Our target is the protein component of bacterial ribonuclease P, the enzyme that trims the 5′ leader from precursor tRNA. The site we are looking at takes in the end of a helix, some neighbouring strands and the loops around them.

Here is the target's sequence: MLAKYYKLNIAEFIKKRPSFVKKGPFFAVKIAANGLSYSRFGVVVGKKVNKRATERNKIKRIFYEAIRVRNLQNIAGNDVLIIVYPEINQFAREEVIKAVKGYEFV

And here is our starting binder, a nanobody of 120 residues: QVQLVESGGGLVQAGGSLRLSCAASGFTSSIIQMNWFRRAPGKEREFVAAIRWSGGATFYTDSVQGRFTISRDHAKNTVSLQMNSLRPEDTAVYYCAAAVTIGGEVDLYWGQGTRVTVSA

Backbone model:
Amino acid sequence: MLAKYYKLNIAEFIKKRPSFVKKGPFFAVKIAANGLSYSRFGVVVGKKVNKRATERNKIKRIFYEAIRVRNLQNIAGNDVLIIVYPEINQFAREEVIKAVKGYEFV
Amino acid sequence: QVQLVESGGGLVQAGGSLRLSCAASGFTSSIIQMNWFRRAPGKEREFVAAIRWSGGATFYTDSVQGRFTISRDHAKNTVSLQMNSLRPEDTAVYYCAAAVTIGGEVDLYWGQGTRVTVSA
């Protein structure tokens, strides 16, 4: 699990204009400068993706675990918001994990 | 593994310009982002600018936007920071930092810094 220190304050992020936007197969990534020697990450999974909170939390953990394993927080200076879209439901769970594990969020 | 050497610091009057350089050596093919940070006397180190090594996307802190330009030279494995319209509050030790991938994990390497003094 990614340490709380590296998790993004999403409410504070929304006040910033993103410097960079990119898209994955079932998510968007918004990036803004944070002024820190590390990066912070937040994952949003809405009810349109899945109405069950336990399933939404499982999806969030896939992203946070991929970030933690690769130490992506060590890339300095970025606040990173990942927004998951309902298109995730078009993929088998194993395909989701593989796509997320290899993606360059920063 | 990756070594970073900053240069180009010095004393300059307000309104002037300086160009910092950072030369990377070692396992430079693993570099994914180059950064400039600074530390003013009595303050915490703060982000200044970054550039993605392969795509060239740039990021700046608000206080330097429009005055500073980060650039890269792949042939020389260098990153530069062009600093224009300098102000006394830009006085700091400027550090180069590289994010690199080793064994699938991202590590951060730091240079020793170069001093910039902006006199009123």
């Amino acid at each position: 699990m990614l340490a709380k220190y590296y998790k993004l304050n999403i409410a504070e992020f929304i006040k910033k204009r993103p410097s960079f936007v990119k898209k994955g197969p079932f998510f968007a990534v918004k990036i803004a400068a944070n002024g820190l020697s590390y990066s912070r990450f937040g994952v949003v999974v809405g009810k349109k993706v899945n109405k069950r909170a336990t399933e939404r939390n499982k999806i969030k953990r896939i992203f946070y675990e991929a970030i933690r394993v690769r130490n992506l927080q060590n890339i300095a200076g970025n606040d990173v918001l990942i927004i998951v879209y309902p298109e995730i439901n078009q993929f088998a769970r194993e395909e989701v994990i593989k796509a997320v594990k290899g993606y360059e969020f920063v | 593994q990756v070594q970073l050497v900053e240069s180009g610091g010095g004393l300059v009057q307000a309104g002037g310009s300086l160009r910092l350089s950072c030369a990377a050596s070692g396992f430079t093919s693993s570099i994914i982002q180059m950064n400039w940070f600074r530390r003013a006397p009595g303050k915490e180190r703060e982000f200044v600018a970054a550039i993605r090594w392969s795509g060239g996307a740039t990021f700046y802190t608000d206080s330097v936007q429009g005055r500073f330009t980060i650039s890269r030279d792949h042939a020389k494995n260098t990153v530069s920071l062009q600093m224009n319209s300098l102000r006394p509050e830009d006085t700091a030790v400027y550090y180069c930092a590289a994010a690199v991938t080793i064994g699938g994990e991202v590590d951060l390497y730091w240079g020793q810094g170069t001093r910039v003094t902006v006199s009123a």

Numbering runs sequentially along each chain, with no antibody scheme. Every structure and every effect on binding is computed, not measured. Each trial mutates the best design so far, which I'll call the reference.

Trial 1 combines R52E and F59G in the binder's CDR2 with V106W in CDR3. The starting design has no reliable placement on the target, so we can't say what the old residues touch. Think of this trio as a predicted downgrade to binding. The variant can't be placed reliably either, which leaves no contacts to explain the result. We keep the starting design.

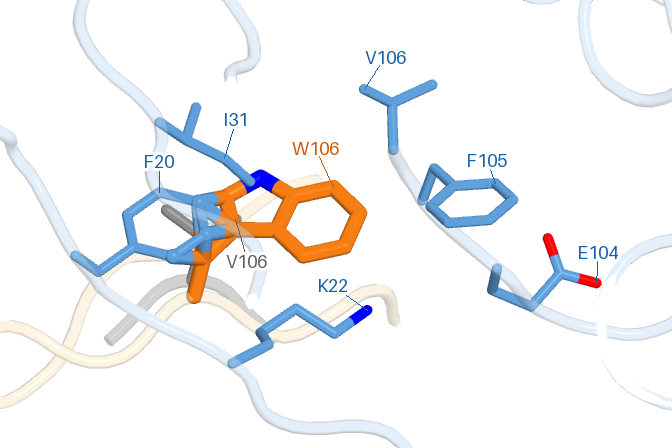
Binder mutation V106W near target F20, K22 and I31, with the old binder laid onto the new pose, the old side chain gray, the new one orange and target residues blue. Throughout, dashed lines are the polar contacts of just the one model drawn; the discussion ignores those that don't recur across predictions.

Trial 2 makes R52K, A57I and V106I, again with no trustworthy contacts for the old residues. This set is expected to raise affinity for the target, and it becomes the reference. Now we have a pose to read. Binder K52 lies against target F20 and hydrogen bonds to N78, while I57 rests on target S19 and F20. Binder I106 meets target L72 and makes a backbone-to-backbone hydrogen bond with R70. The added hydrocarbon plausibly helps seat both loops, but we can't credit any single mutation.

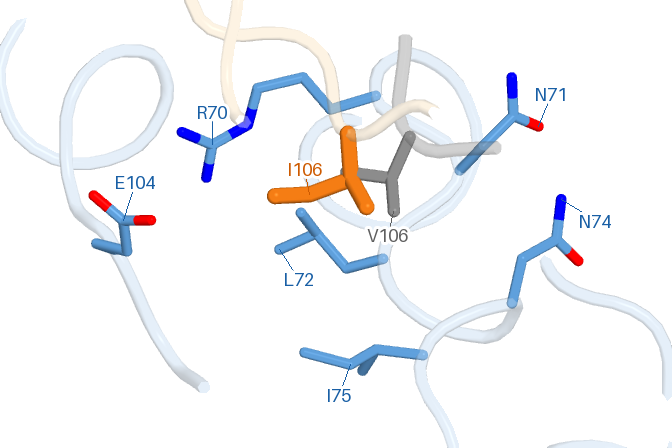
Binder mutation V106I with target R70, N71, L72, N74 and I75.

Trial 3 brings I57T, F59I and A99R. In the reference, I57 touches target S19 and F20, F59 covers target A33, G77 and N78, and A99 sits against target I75. With these mutations, the binder is predicted to grip the target far worse. It no longer settles into a dependable pose. Smaller side chains in CDR2 may give up packing, and arginine may not fit where alanine does, but those effects are tangled together.

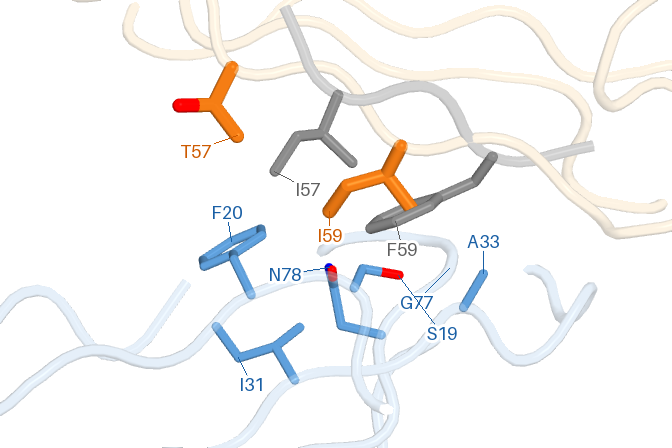
Binder mutations F59I and I57T with target S19, F20, A33, G77 and N78.

Trial 4 is G104W, at a CDR3 glycine in light contact with target R70. Carrying it, the binder is impaired in predicted binding relative to the reference. For all its size, the tryptophan only brushes target V69 and R70. It probably gains too little packing to make up for the loss of glycine's backbone freedom.

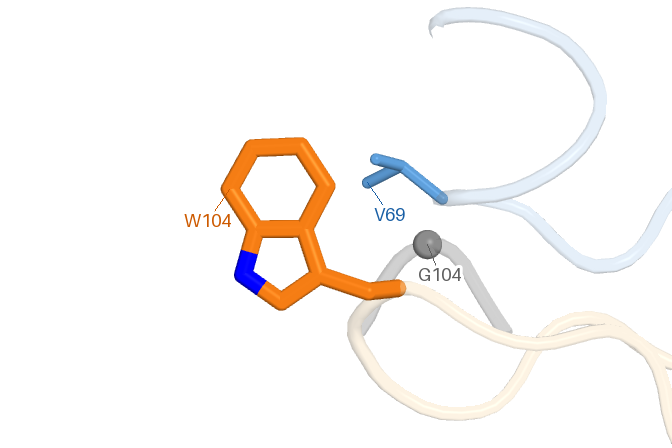
Binder mutation G104W near target V69, with the old binder laid onto the new pose.

Trial 5, I106Q, replaces the isoleucine that leans on target L72 and bonds to the backbone of R70. From what the model says, it likely diminishes binding a great deal. The pose becomes uncertain. Glutamine has the same backbone groups to offer, so the likely problem is a polar amide where the target's leucine favors hydrocarbon.

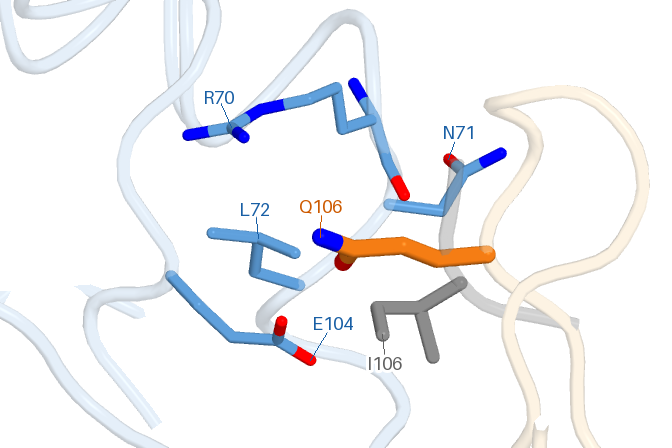
Binder mutation I106Q near target R70, N71 and L72, with the variant laid onto the earlier pose.

Trial 6 is L108I, at a CDR3 leucine that just grazes target N74. Think of it as a predicted upgrade to binding, and we carry it forward. The isoleucine also just grazes N74, but nearby, binder I106 picks up packing against target N71. The benefit may therefore be indirect, with a side chain that branches close to the backbone helping to position the loop.

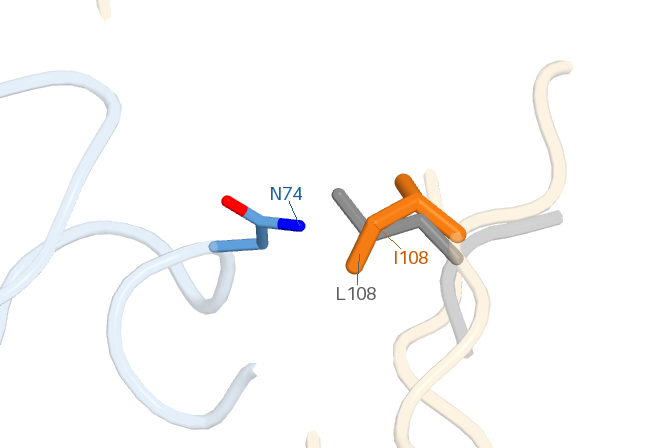
Binder mutation L108I beside target N74.

Trial 7, I108S, changes that same residue at the fringe of target N74. Serine here is expected to lower affinity for the target. It does form a hydrogen bond to the backbone of N74, so notice that a new bond needn't be a net gain. It may merely replace a bond to water, while the loop loses isoleucine's bulk and shape.

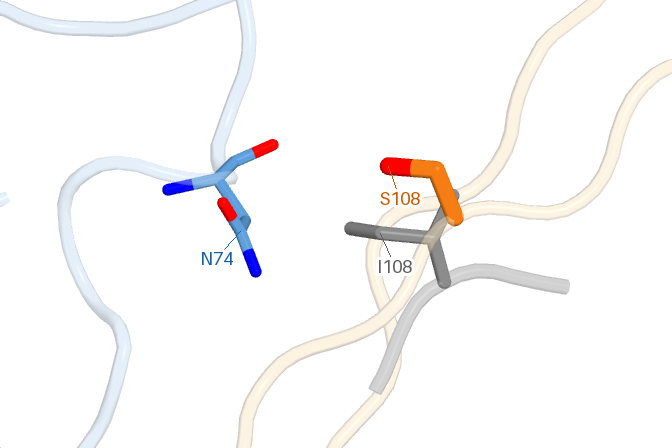
Binder mutation I108S beside target N74.

Trial 8 combines K52R, I57R and A99G. In the current reference, K52 hydrogen bonds to target N78, I57 rests on target F20, and A99 touches target I75. With these three, the modelled binder grips the target far worse, and no clear pose emerges. Two arginines may be hard to accommodate around F20, and glycine removes the methyl group that meets I75. Either could contribute.

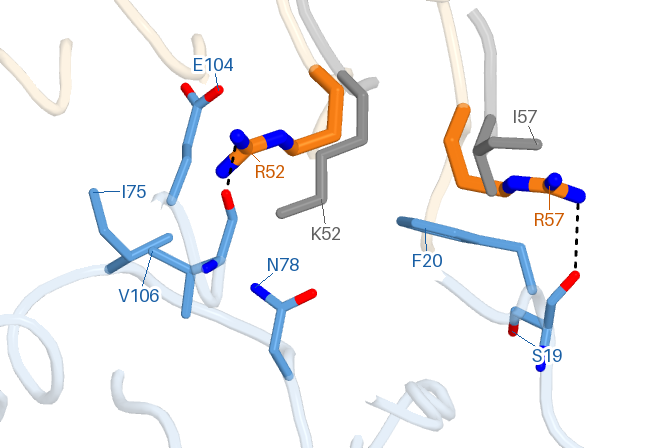
Binder mutations I57R and K52R with target S19, F20, I75 and N78.

Trial 9 is I106N. By now this isoleucine nestles against target N71, L72 and I75, and it keeps its backbone bond to R70. Carrying asparagine, the binder is severely impaired in predicted binding compared with the reference, and it can't be placed with confidence. Glutamine and asparagine differ in length yet fare alike, which suggests that this patch needs a nonpolar side chain.

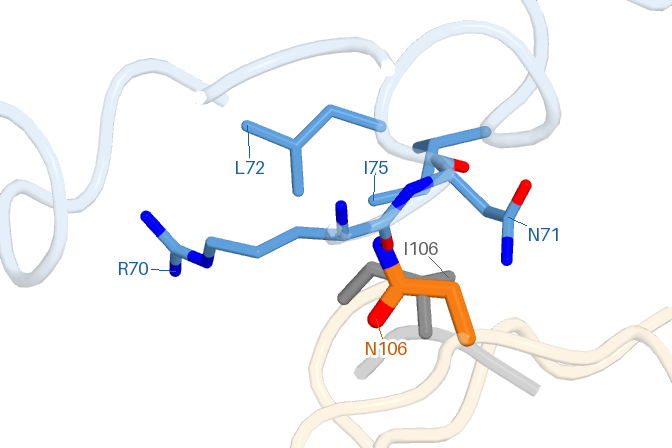
Binder mutation I106N with target R70, N71, L72 and I75.

Trial 10, I57K, swaps out the CDR2 isoleucine lying on target F20. From what the model says, this likely weakens binding sharply. There is no dependable pose to inspect, but a flexible, charged lysine is plausibly a poorer partner for an aromatic ring at this spot than a compact hydrophobic group.

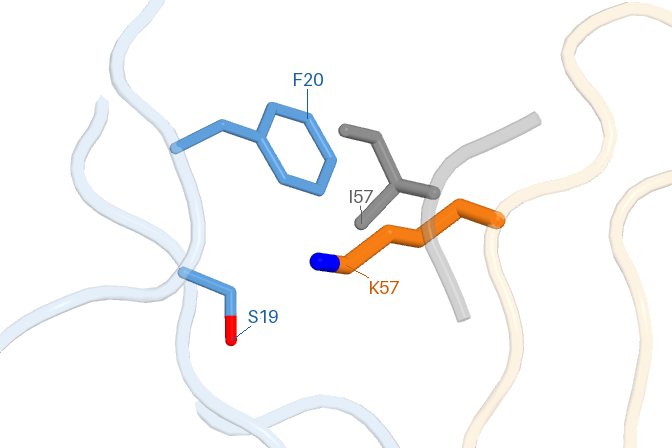
Binder mutation I57K beside target S19 and F20.

Trial 11 takes us to CDR1 with Q33E. The glutamine touches target I75 and hydrogen bonds to both N78 and the backbone of A76. Think of Q33E as a large predicted downgrade to binding, with the pose left unresolved. Glutamate has nearly the same shape, so chemistry is the likely cause. In its usual charged form it cannot donate a hydrogen bond, and it is costly to bury.

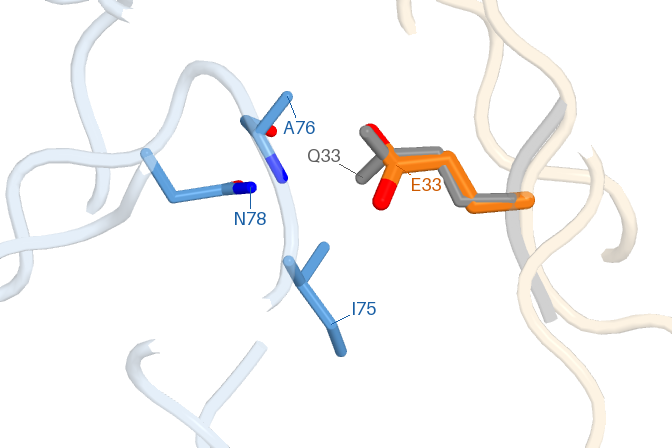
Binder mutation Q33E near target I75, A76 and N78, with the variant laid onto the earlier pose.

Trial 12 makes Q33F, K52M and F59D. All three old residues meet target N78, the first two through hydrogen bonds and F59 through packing that extends to A33 and G77. Together, the mutations are expected to lower affinity greatly. No reliable placement remains. Losing two hydrogen-bonding side chains and an aromatic ring probably dismantles the contacts around N78, though we can't apportion the damage.

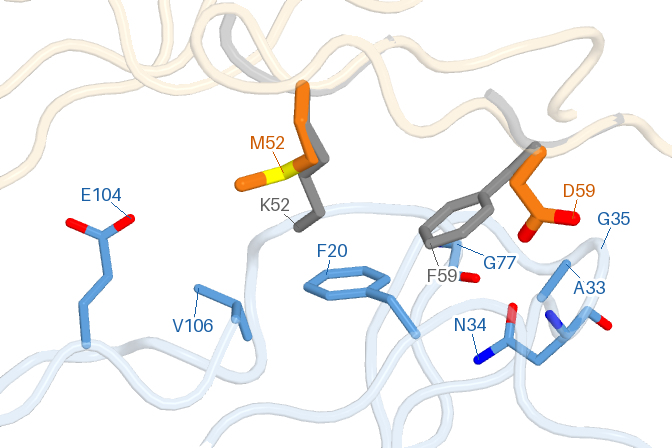
Binder mutations F59D and K52M near target F20, A33 and G77, with the variant laid onto the earlier pose.

Trial 13, F59Y, adds a hydroxyl to the ring that covers target A33, G77 and N78. With it, the binder is predicted to grip the target far worse. The tyrosine still meets A33 and N78 and adds a hydrogen bond to N78, and binder I108 gains packing on target N74. The contact with G77, however, is gone. Perhaps the hydroxyl shifts the ring off that glycine, but the contacts don't explain so large a drop.

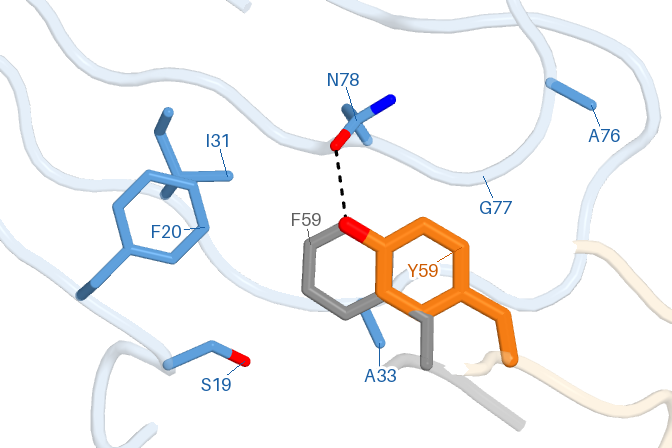
Binder mutation F59Y with target I31, A33, G77 and N78.

Trial 14 combines A99D, E105P and I108D in CDR3. A99 sits against target I75, E105 skims target V69, R70 and N71, and I108 lightly touches target N74. Carrying these, the binder falls far below the reference in computed binding, and its position is uncertain. A carboxylate against I75 would be unfavorable, and proline could distort the loop, but no one cause is isolated.

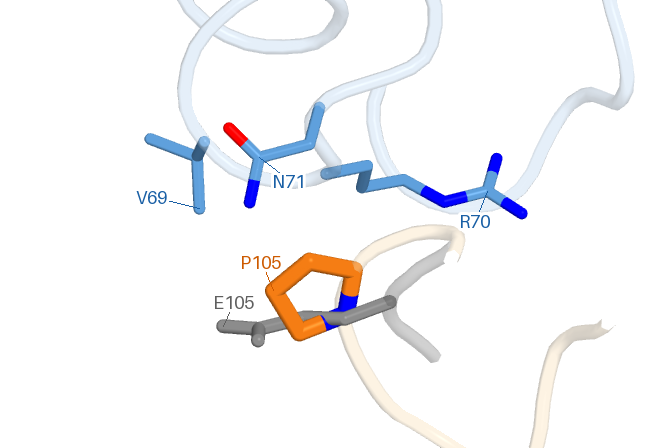
Binder mutation E105P near target V69, R70 and N71, with the variant laid onto the earlier pose.

Trial 15 is N35Y, at a CDR1 asparagine that only just reaches target A76. From what the model says, it likely diminishes binding severely, and we get no trustworthy pose. A light contact doesn't guarantee spare room, and the tyrosine may crowd either the target's loop or its own neighbours in the binder.

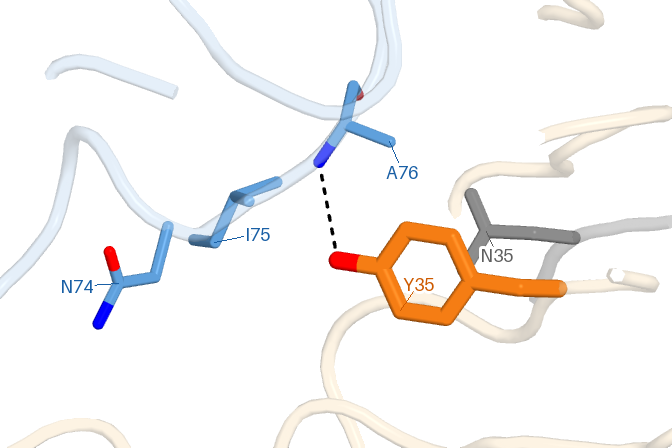
Binder mutation N35Y with target N74, I75 and A76.

Trial 16, Q33H, returns to the glutamine that touches target I75 and bonds to A76 and N78. Think of it as a major downgrade to predicted binding. Again the pose is undetermined. Histidine can donate and accept hydrogen bonds, but its rigid ring probably can't put those groups where glutamine's amide does.

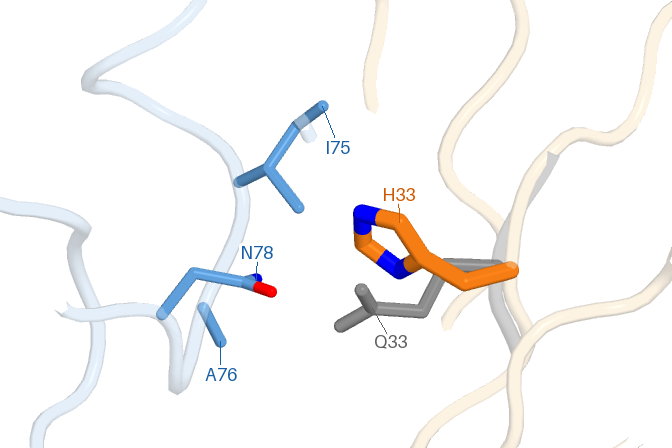
Binder mutation Q33H near target I75, A76 and N78, with the variant laid onto the earlier pose.

Trial 17 makes I32V, K52R and I106V. Binder I32 touches target I75, K52 bonds to target N78, and I106 engages target R70, N71, L72 and I75. These mutations are expected to lower affinity by a wide margin. V32 still reaches I75, but R52 trades N78 for packing and a backbone hydrogen bond at the target's own V106. The binder's V106 keeps R70, L72 and I75, loses N71, and gains packing and a hydrogen bond at N74. Binder G104 also loses a backbone hydrogen bond to target R70. The new contacts apparently don't repay the lost ones, though we can't say which mutation matters most.

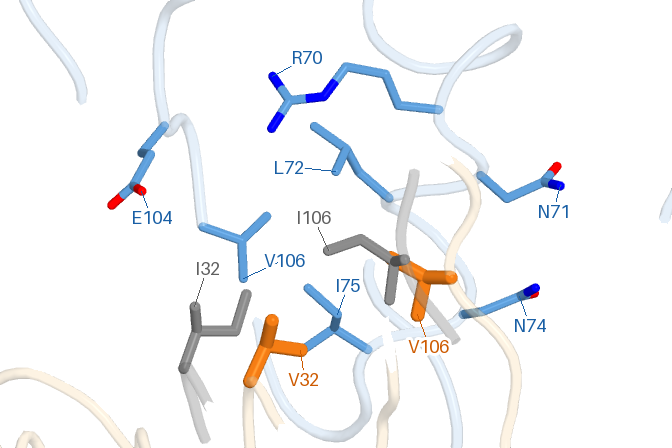
Binder mutations I106V and I32V with target R70, N71, L72, N74 and I75.

Trial 18 is E105V, at the CDR3 glutamate that skims target V69, R70 and N71. Carrying it, the binder is improved in predicted binding over the reference, and we keep it. The valine packs against target R70, although binder I32 loses its packing on target I75. You might expect glutamate to suit an arginine, but it makes no salt bridge here. Valine may do more by meeting the hydrocarbon part of that side chain and stiffening the loop.

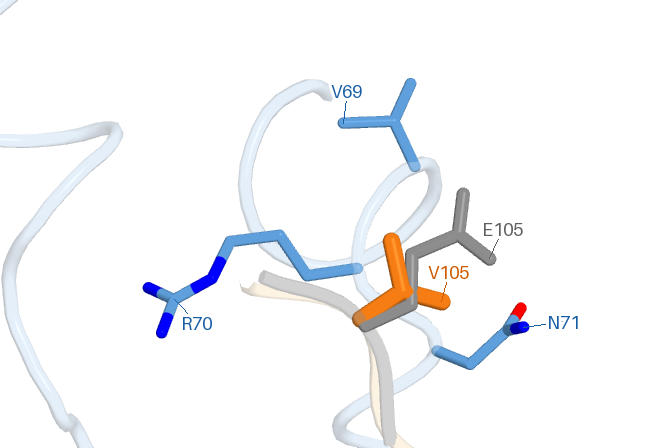
Binder mutation E105V with target V69, R70 and N71.

That variant is the best of the series. It carries R52K, A57I, E105V, V106I and L108I, has a confidently modelled interface, and ranks far above the start in predicted binding.

Here is its sequence: QVQLVESGGGLVQAGGSLRLSCAASGFTSSIIQMNWFRRAPGKEREFVAAIKWSGGITFYTDSVQGRFTISRDHAKNTVSLQMNSLRPEDTAVYYCAAAVTIGGVIDIYWGQGTRVTVSA

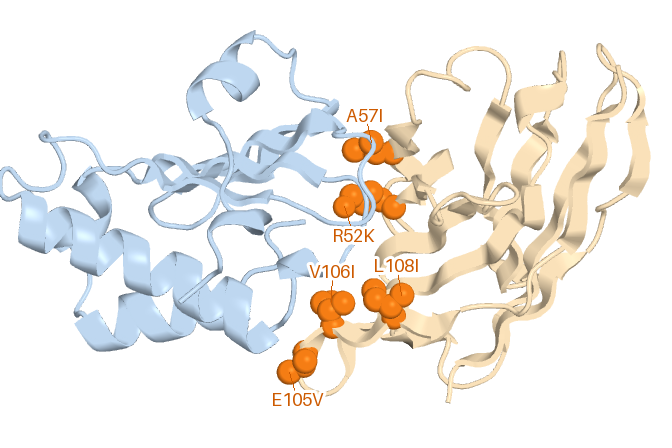
The whole final complex, with the target pale blue, the binder pale orange and the side chains that differ from the start as orange spheres.

So what does this target want? Along its stretch from R70 to I75, the predictions favor branched, nonpolar side chains in the binder's CDR3: valine at 105 and isoleucine at 106 and 108. The backbones of G104 and I106 hydrogen bond to target R70, and a small alanine at 99 meets target I75.

Around target A76 to N78, they favor glutamine at binder position 33 for its hydrogen bonds and phenylalanine at 59 for its packing. Isoleucine at 57 covers target F20, and lysine at 52 spans F20 and N78, although positions 52 and 99 are never varied alone. The binder's framework residues F37 and F47, untested here, add aromatic packing against the target's loops.

The predictions disfavor polar side chains at binder positions 106 and 108, charge at 33 or 57, and large rings at 35 or 104. They also caution against near matches such as histidine at 33 or tyrosine at 59, and against giving up a well-fitted nonpolar side chain just to gain a hydrogen bond.